# Mutating a nanobody against a GreA/GreB family factor

The target is a GreA/GreB family transcription elongation factor from Prosthecobacter.

Target sequence: MSKIHYYDRIRLRPLHTTESSEEDDLCIQIVYPQEADAVAGRISSEAPVGQAALHRKEGETITFNAQGQRMRMRIISIEKHGVTA

Starting nanobody, numbered sequentially along the chain: QVQLQESGGGLVQAGGSLRLSCAASERPIIYYPIGWFRQGPGKEREFAAAIFWLVDKIYYADSVKGRFTISRDNDKNTVYLQMNSLKPDDTAVYYCAADRRFGIGTSNLLEQFDYWGQGTQVTVSS

Backbone model:
């Protein structure tokens, strides 16, 4: 399985309850910090979720702290972007 | 699905303050961008403030920066908008919204936020 790289779009599933479902999924794109635009879903590799997700694979669980809360999410899918050069 | 309910609107004199609340149910808000939008008389709905939990970012529209403060209470699953130094131009229906999916290459903020409360009226008299 390929690893998450810059410009990949990833689907994340929150794991804080047993009631998590695909309707709760978040979709983000990991980018370099200077390209970040959180409103557009372009998330800096230096942001907590970006650091946790970069280089991970589908099916892995990531854990990170943001805003004083421990968050756990599973990587559901990776849509490869910028696969050329 | 997250469900959102706003409260705290009302009539206030210019220079006054109000605190709006956006209570969420069904899902923890810490996973979603949460935003405040407003629609003044005869105007289109516009962005006011948003908190993006996963990236530790808070955004304000230029028109409210320095006067409005977004905050939250995760134990109550609630986001707040503290509005100080209110002006008549702040008169609007204020909406709380959640973005279950970050934008996917769109620049249209209203299309990104797909879960909306019913709104709470804020009226600022001169």
């Amino acid at each position: 399985m390929s690893k998450i790289h810059y410009y990949d779009r990833i689907r994340l599933r929150p794991l804080h309850t047993t009631e998590s479902s695909e309707e709760d999924d978040l979709c983000i794109q990991i980018v370099y910090p200077q390209e970040a635009d959180a409103v557009a879903g372009r998330i800096s590799s230096e942001a907590p979720v970006g650091q946790a997700a970069l280089h991970r694979k589908e099916g892995e669980t990531i854990t990170f702290n943001a805003q004083g809360q421990r968050m756990r999410m599973r990587i559901i899918s990776i849509e490869k972007h910028g696969v050329t050069a | 699905q997250v469900q959102l309910q706003e409260s705290g609107g009302g009539l206030v004199q210019a220079g006054g303050s109000l605190r709006l609340s956006c209570a969420a149910s069904e899902r923890p808000i810490i996973y979603y961008p949460i935003g405040w939008f407003r629609q003044g008389p005869g105007k289109e709905r516009e962005f006011a403030a948003a908190i993006f939990w996963l990236v530790d970012k808070i955004y304000y529209a230029d028109s409210v920066k320095g006067r409005f403060t977004i905050s939250r209470d995760n134990d109550k699953n609630t986001v707040y908008l503290q509005m100080n130094s209110l002006k008549p131009d702040d008169t609007a229906v204020y909406y709380c919204a959640a973005d279950r999916r970050f934008g996917i290459g769109t620049s249209n903020l209203l299309e990104q936020f797909d879960y909306w409360g019913q709104g709470t009226q804020v009226t600022v008299s001169s």

All structures and binding effects described here are computed, and none has been measured.

## CDR1 and the loops beside it

The binder's I34, in CDR1, has no stable contact with the target, while its G103, in CDR3, grazes target V39, A40 and G41. Does I34V with G103R make a better or a worse binder?

A better one, by prediction, so this variant becomes the parent, the design on which further mutations are made. V34 still has no stable contact, and R103 only brushes target C27, A40 and G41. Binder I104 gains packing against target Q29, while binder I30, R100 and F102 lose some of theirs. These contacts do not explain the gain or show which mutation is responsible.

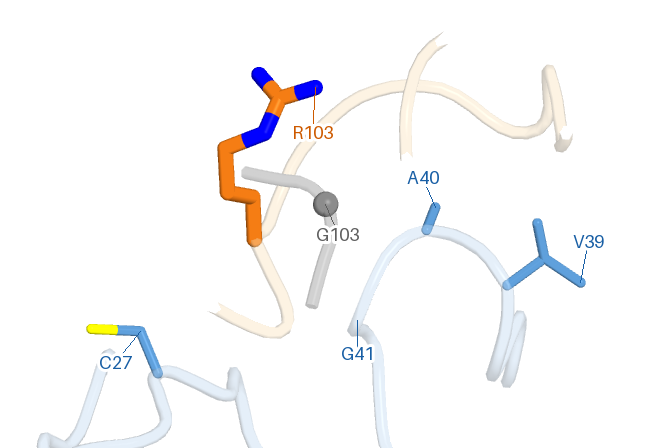
G103R near target C27, V39, A40 and G41, with the old residue in gray, the new one in orange and target residues in blue. In every panel, a dashed line is a polar contact in that particular model; the text counts only contacts that most of the models share.

In CDR1, Y31 lies against target P14, M71 and M73, and its neighbor Y32 rests on target D24 and L26, hydrogen bonding to the D24 backbone. What is the verdict on Y31D with Y32E?

Detrimental in the prediction, and the parent stays. The variant cannot be placed reliably on the target. Two aromatic rings give way to negative charges, which probably suit neither the nonpolar patch nor the acidic target D24.

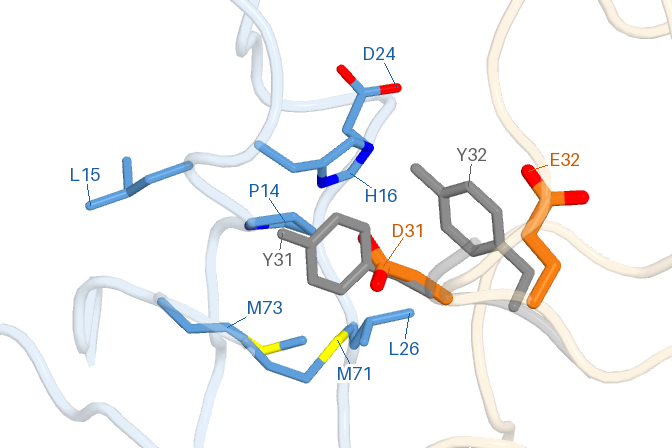
Y31D and Y32E near target P14, D24, L26, M71 and M73.

V55, in CDR2, sits against target I43 and A47, and binder R103 skims target C27, A40 and G41. Were the binder to carry V55S and R103W, how would it fare?

It is expected to fare worse than the parent, which is kept. W103 packs against target C27 and I28, but S55 hardly reaches target A38 and I43, and binder G105 loses its backbone hydrogen bond to target A40. Serine may be too small and polar for its site, or tryptophan may displace CDR3.

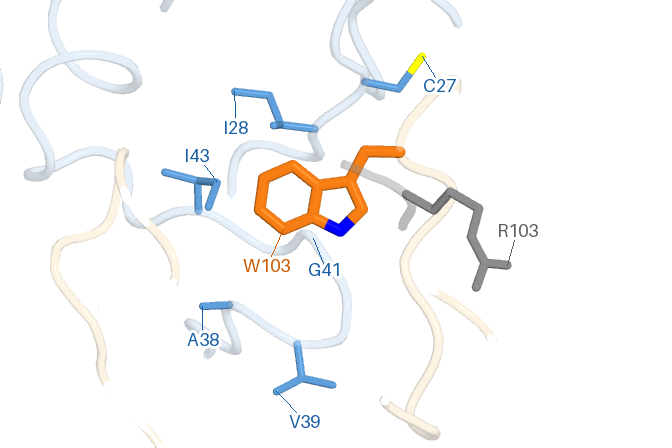
R103W near target C27, I28 and G41.

Binder Y31 covers target P14, M71 and M73. Would a variant with Y31K alone be expected to bind less well than the parent?

Yes, it is predicted to bind far less well, and it is dropped. No dependable binding arrangement emerges. Both charge signs have now appeared at position 31 in poorer variants, suggesting that this proline and methionine surface prefers a broad, uncharged ring.

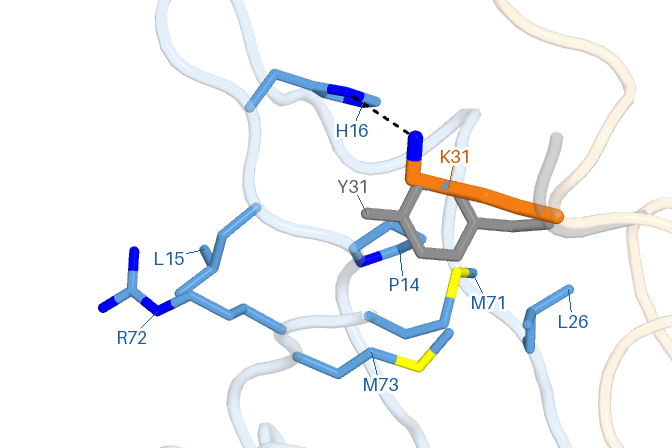
Y31K near target P14, H16, M71 and M73.

R27, in CDR1, forms salt bridges with target E23 and D24. How does binding shift, if at all, with R27Y?

Predicted binding shifts downward, so R27 stays. The variant's position on the target is uncertain, but a neutral tyrosine cannot form salt bridges, and losing the charge opposite this acidic pair is the likely cost.

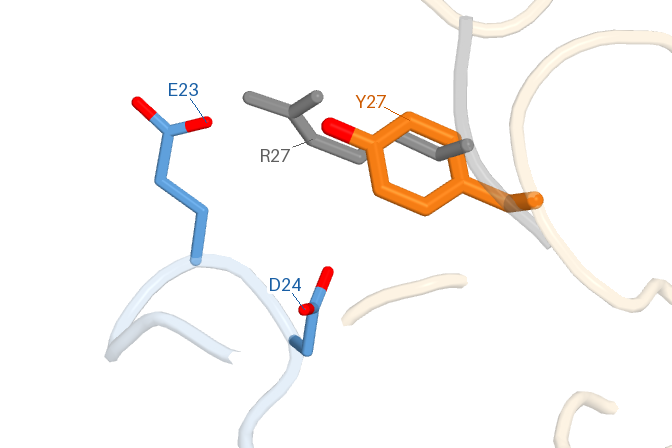
R27Y beside target E23 and D24.

I30, also in CDR1, leans on target Q69. Does I30P improve or weaken the binder?

It weakens predicted binding and is set aside. No trustworthy placement is available to show new contacts. Proline restricts the backbone and lacks an amide hydrogen, so it may distort CDR1 right beside binder Y31.

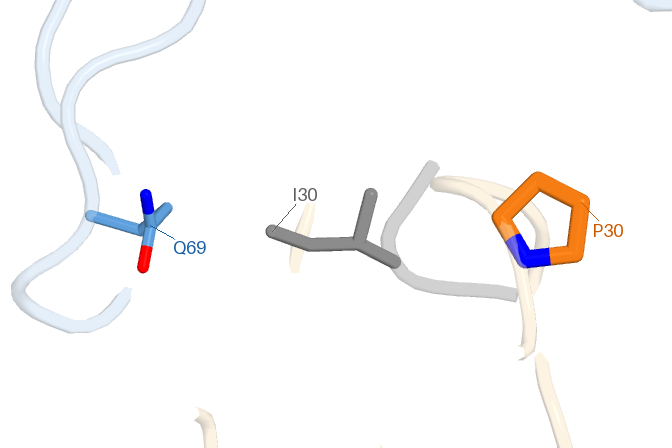
I30P near target Q69, with the variant laid onto the parent's pose.

## CDR2 and its CDR3 neighbors

W53, in CDR2, lies against target Q67 and M71. What is the verdict on W53P?

Strongly beneficial in the prediction, and this variant is the new parent. P53 makes only glancing contact with target A66, Q67 and M71, while binder D56 moves its packing from target Q67 to A66. Since direct contact shrinks, the gain may come from proline holding the loop in a useful shape, or from removing an awkwardly bulky ring.

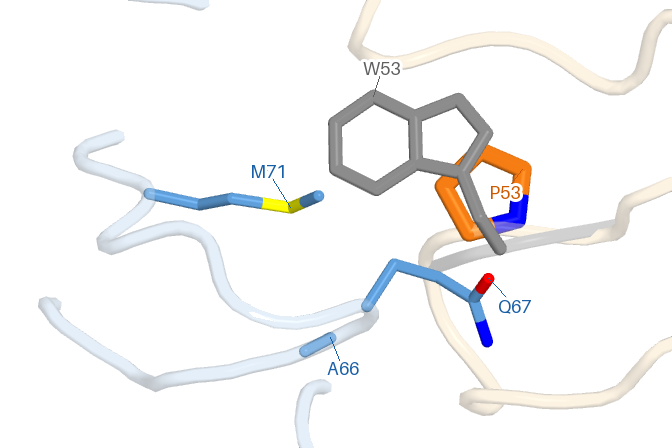
W53P near target A66, Q67 and M71.

Binder D56 nestles against target P48 and A66 and hydrogen bonds to both the backbone and side chain of target Q67. With D56L, how would the binder fare against the parent?

Far worse, by prediction, so D56 is retained. L56 touches all three target residues, but its side chain cannot hydrogen bond, and binder L54 also loses its backbone bond to target V49. The aspartate's polar contacts appear to anchor CDR2 in a way that packing cannot replace.

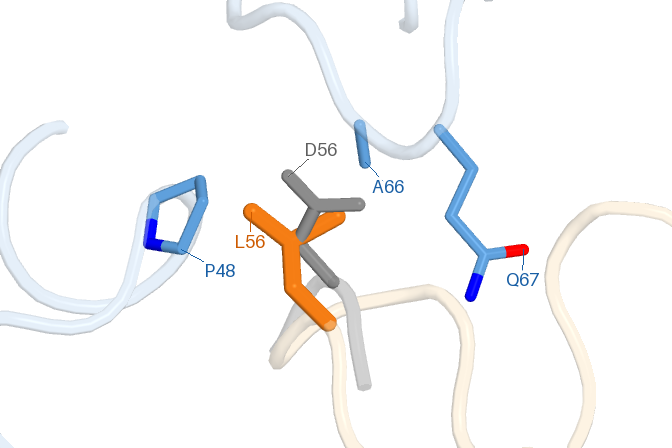
D56L among target P48, A66 and Q67.

L54, in CDR2, fits against target V49, F64 and M73 and shares a backbone hydrogen bond with V49. L109, in CDR3, rests on target V39. Would L54G with L109R be expected to bind less well than the parent?

Yes, less well by prediction, and neither mutation is kept. G54 preserves the backbone bond but loses the side-chain packing. R109 still meets target V39 and adds a salt bridge to target D37. Emptying the hydrophobic site probably costs more than that bridge returns, though the two effects are not separated.

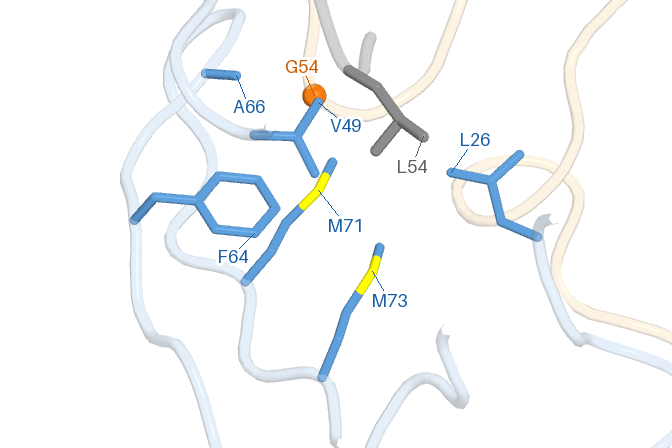
L54G near target V49, F64 and M73.

In CDR3, F102 contacts target L26, and L109 contacts target V39. Which way does binding move, if at all, with F102W and L109I?

Computed binding stays about level, and the parent is unchanged. W102 and I109 keep the same partners, which suggests that both sites tolerate a similar aromatic or aliphatic side chain.

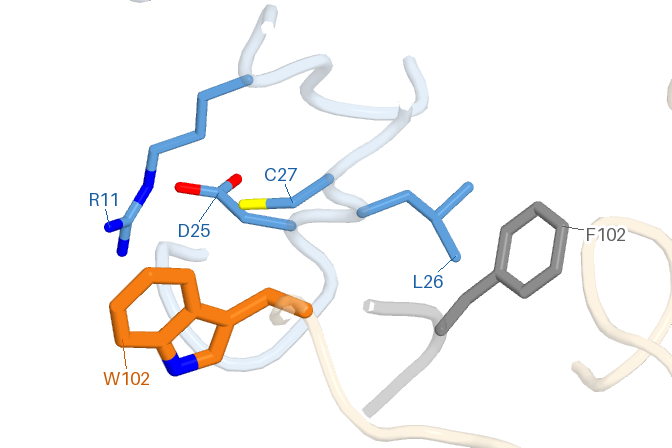
F102W near target D25, L26 and C27, with the parent laid onto the variant's pose.

Binder V55 sits among target A38, I43 and A47, while binder R103 lightly touches target C27 and A40. Do V55L and R103L give a better or a worse binder?

A far worse one is predicted, and the parent stands. L55 keeps target A38 and I43 but loses A47, and L103 only grazes target V39 and A40. Binder F52 loses target V39, and binder S107 loses its hydrogen bond to target D37. Valine may fit better than either serine or leucine, but both of those variants also remove R103.

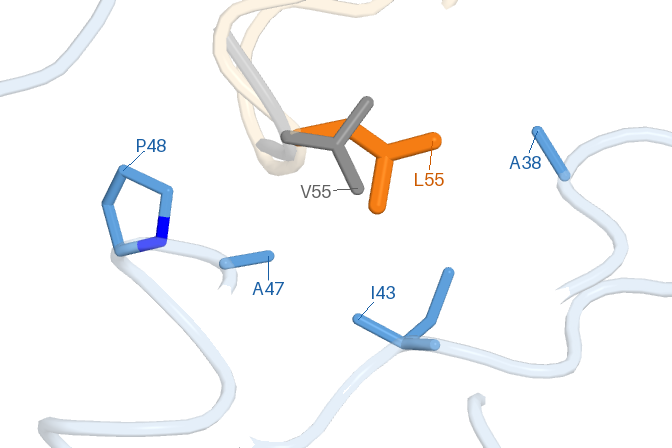
V55L near target A38, I43, A47 and P48.

F52, in CDR2, covers target A38 and V39. What is the verdict on F52L?

Detrimental to modelled binding, so F52 remains. L52 reaches the same two residues, leaving no lost partner to explain the result. A flat ring may simply cover them more fully.

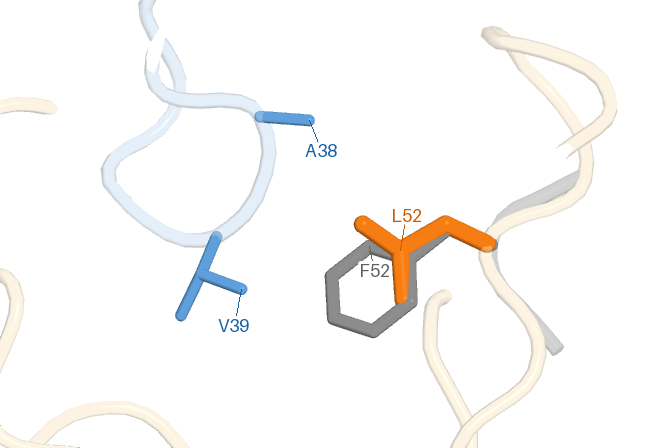
F52L beside target A38 and V39.

## CDR3 and the edge of CDR1

Binder I104 lies across the target strand residues R9, C27, I28 and Q29, and binder Q112 touches target V39. Were the binder to carry I104V and Q112M, how would it compare with the parent?

It is predicted to bind worse, and the pair is discarded. V104 no longer reaches target C27, while M112 still meets target V39. The shorter valine may underfill its site, although losing the glutamine's polar group could also matter.

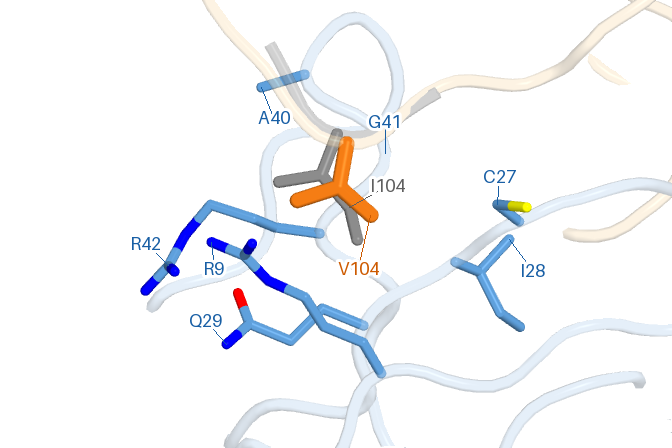
I104V near target R9, C27, I28 and Q29.

In CDR3, R100 forms a salt bridge with target D24, and R103 brushes target C27 and A40. Would R100F with R103Y be expected to bind less well than the parent?

Yes, far less well according to the prediction, so both arginines stay. F100 merely skims target E23 and D25, Y103 settles against target G41, and binder S107 loses its bond to target D37. Removing two positive charges, including a salt bridge to the acidic patch, is a plausible cause.

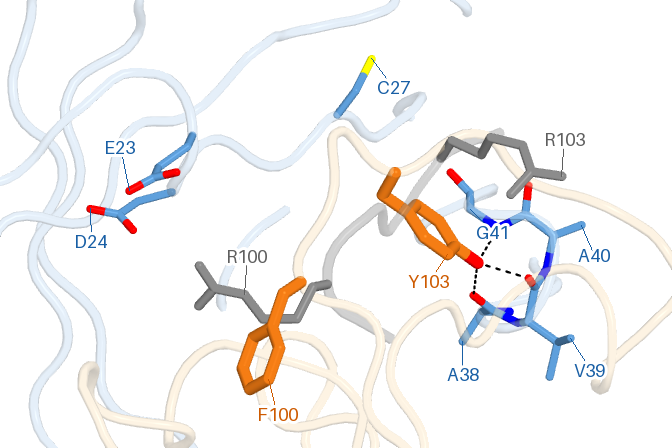
R100F and R103Y near target E23, D24, C27, A40 and G41.

Binder G105 pairs with target A40 through a backbone hydrogen bond. How does binding shift, if at all, with G105E?

It shifts sharply downward in the prediction, and glycine is kept. E105 makes no lasting contact, and the bond from binder S107 to target D37 disappears too. Glycine's small size and flexibility probably allow a close backbone approach that glutamate prevents.

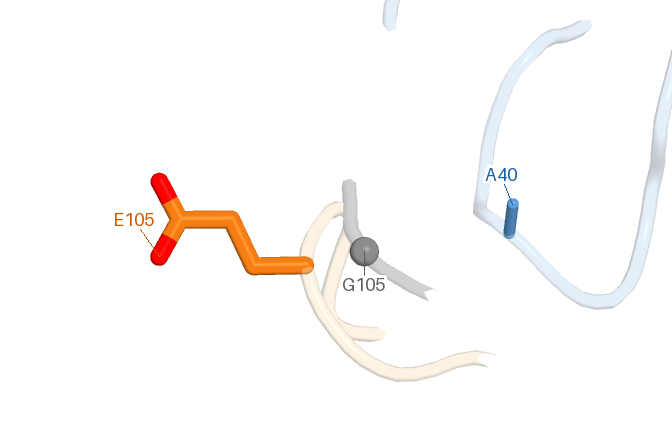
G105E beside target A40.

Binder Y32 rests on target D24 and L26 and hydrogen bonds to the D24 backbone, while binder L109 meets target V39. Does Y32W with L109S make the binder better or worse?

Much worse, as computed, and the parent is retained. W32 adds contact with target P14 but lacks the hydrogen bond, and S109 has no stable contact. The bonds from binder L54 to target V49 and from binder S107 to target D37 also go. Losing the tyrosine hydroxyl, uncovering target V39, or both could be responsible.

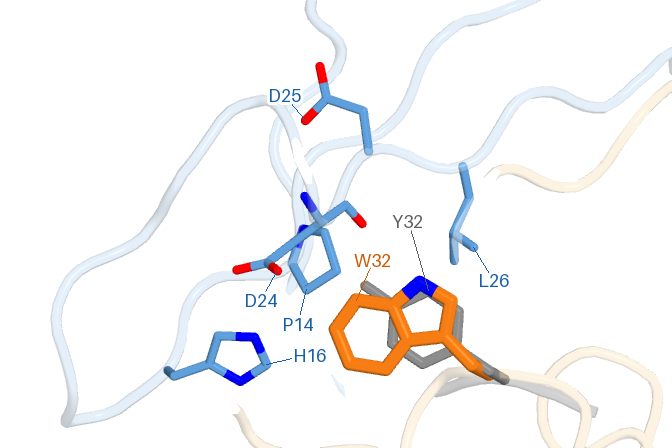
Y32W near target P14, D24 and L26.

In CDR3, D99 has no persistent target contact, and L109 lies against target V39. What is the verdict on D99L with L109W?

Beneficial by prediction, and both mutations are carried forward. W109 packs against target V39, and L99 touches it lightly. More nonpolar surface around that valine may help, as may removing a negative charge from a binder facing acidic residues, but neither mutation is tested alone.

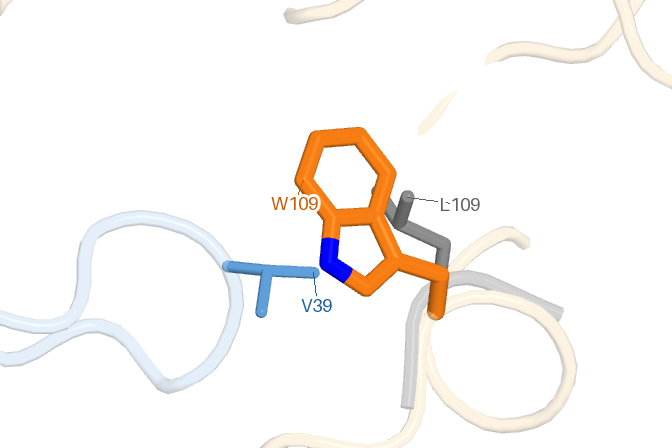
L109W beside target V39.

## The whole interface

The best design carries I34V, W53P, D99L, G103R and L109W. It is predicted to bind far better than the starting nanobody, and its interface is modelled with confidence.

Final sequence: QVQLQESGGGLVQAGGSLRLSCAASERPIIYYPVGWFRQGPGKEREFAAAIFPLVDKIYYADSVKGRFTISRDNDKNTVYLQMNSLKPDDTAVYYCAALRRFRIGTSNWLEQFDYWGQGTQVTVSS

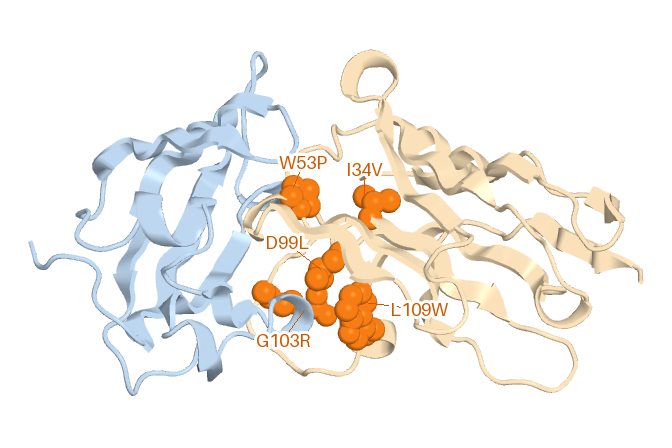
The final complex, with the target in pale blue, the binder in pale orange and side chains that differ from the start as orange spheres.

In CDR1, the predictions favor a positive R27 facing target D24, an aromatic Y31 over target P14, M71 and M73, and Y32 meeting target L26 and the D24 backbone.

In CDR2, they favor an aromatic F52 on target A38 and V39, proline at 53, and D56 hydrogen bonding to target Q67. Paired mutations also suggest keeping a hydrophobic L54 against target V49, F64 and M73, and a compact V55 against target I43 and A47.

In CDR3, they favor glycine at 105 for the backbone bond to target A40. With the less direct support of paired mutations, they also favor arginines at 100 and 103, an aromatic at 102, isoleucine at 104 on the target's strands, and nonpolar residues at 99 and 109 around target V39.

The predictions argue against charge at binder position 31, proline at 30, shrinking the hydrophobic side chains at 54 and 104, and disturbing the bond from binder S107 to target D37. They also discourage trading a salt bridge or hydrogen bond for nonpolar bulk, especially opposite target D24 and Q67.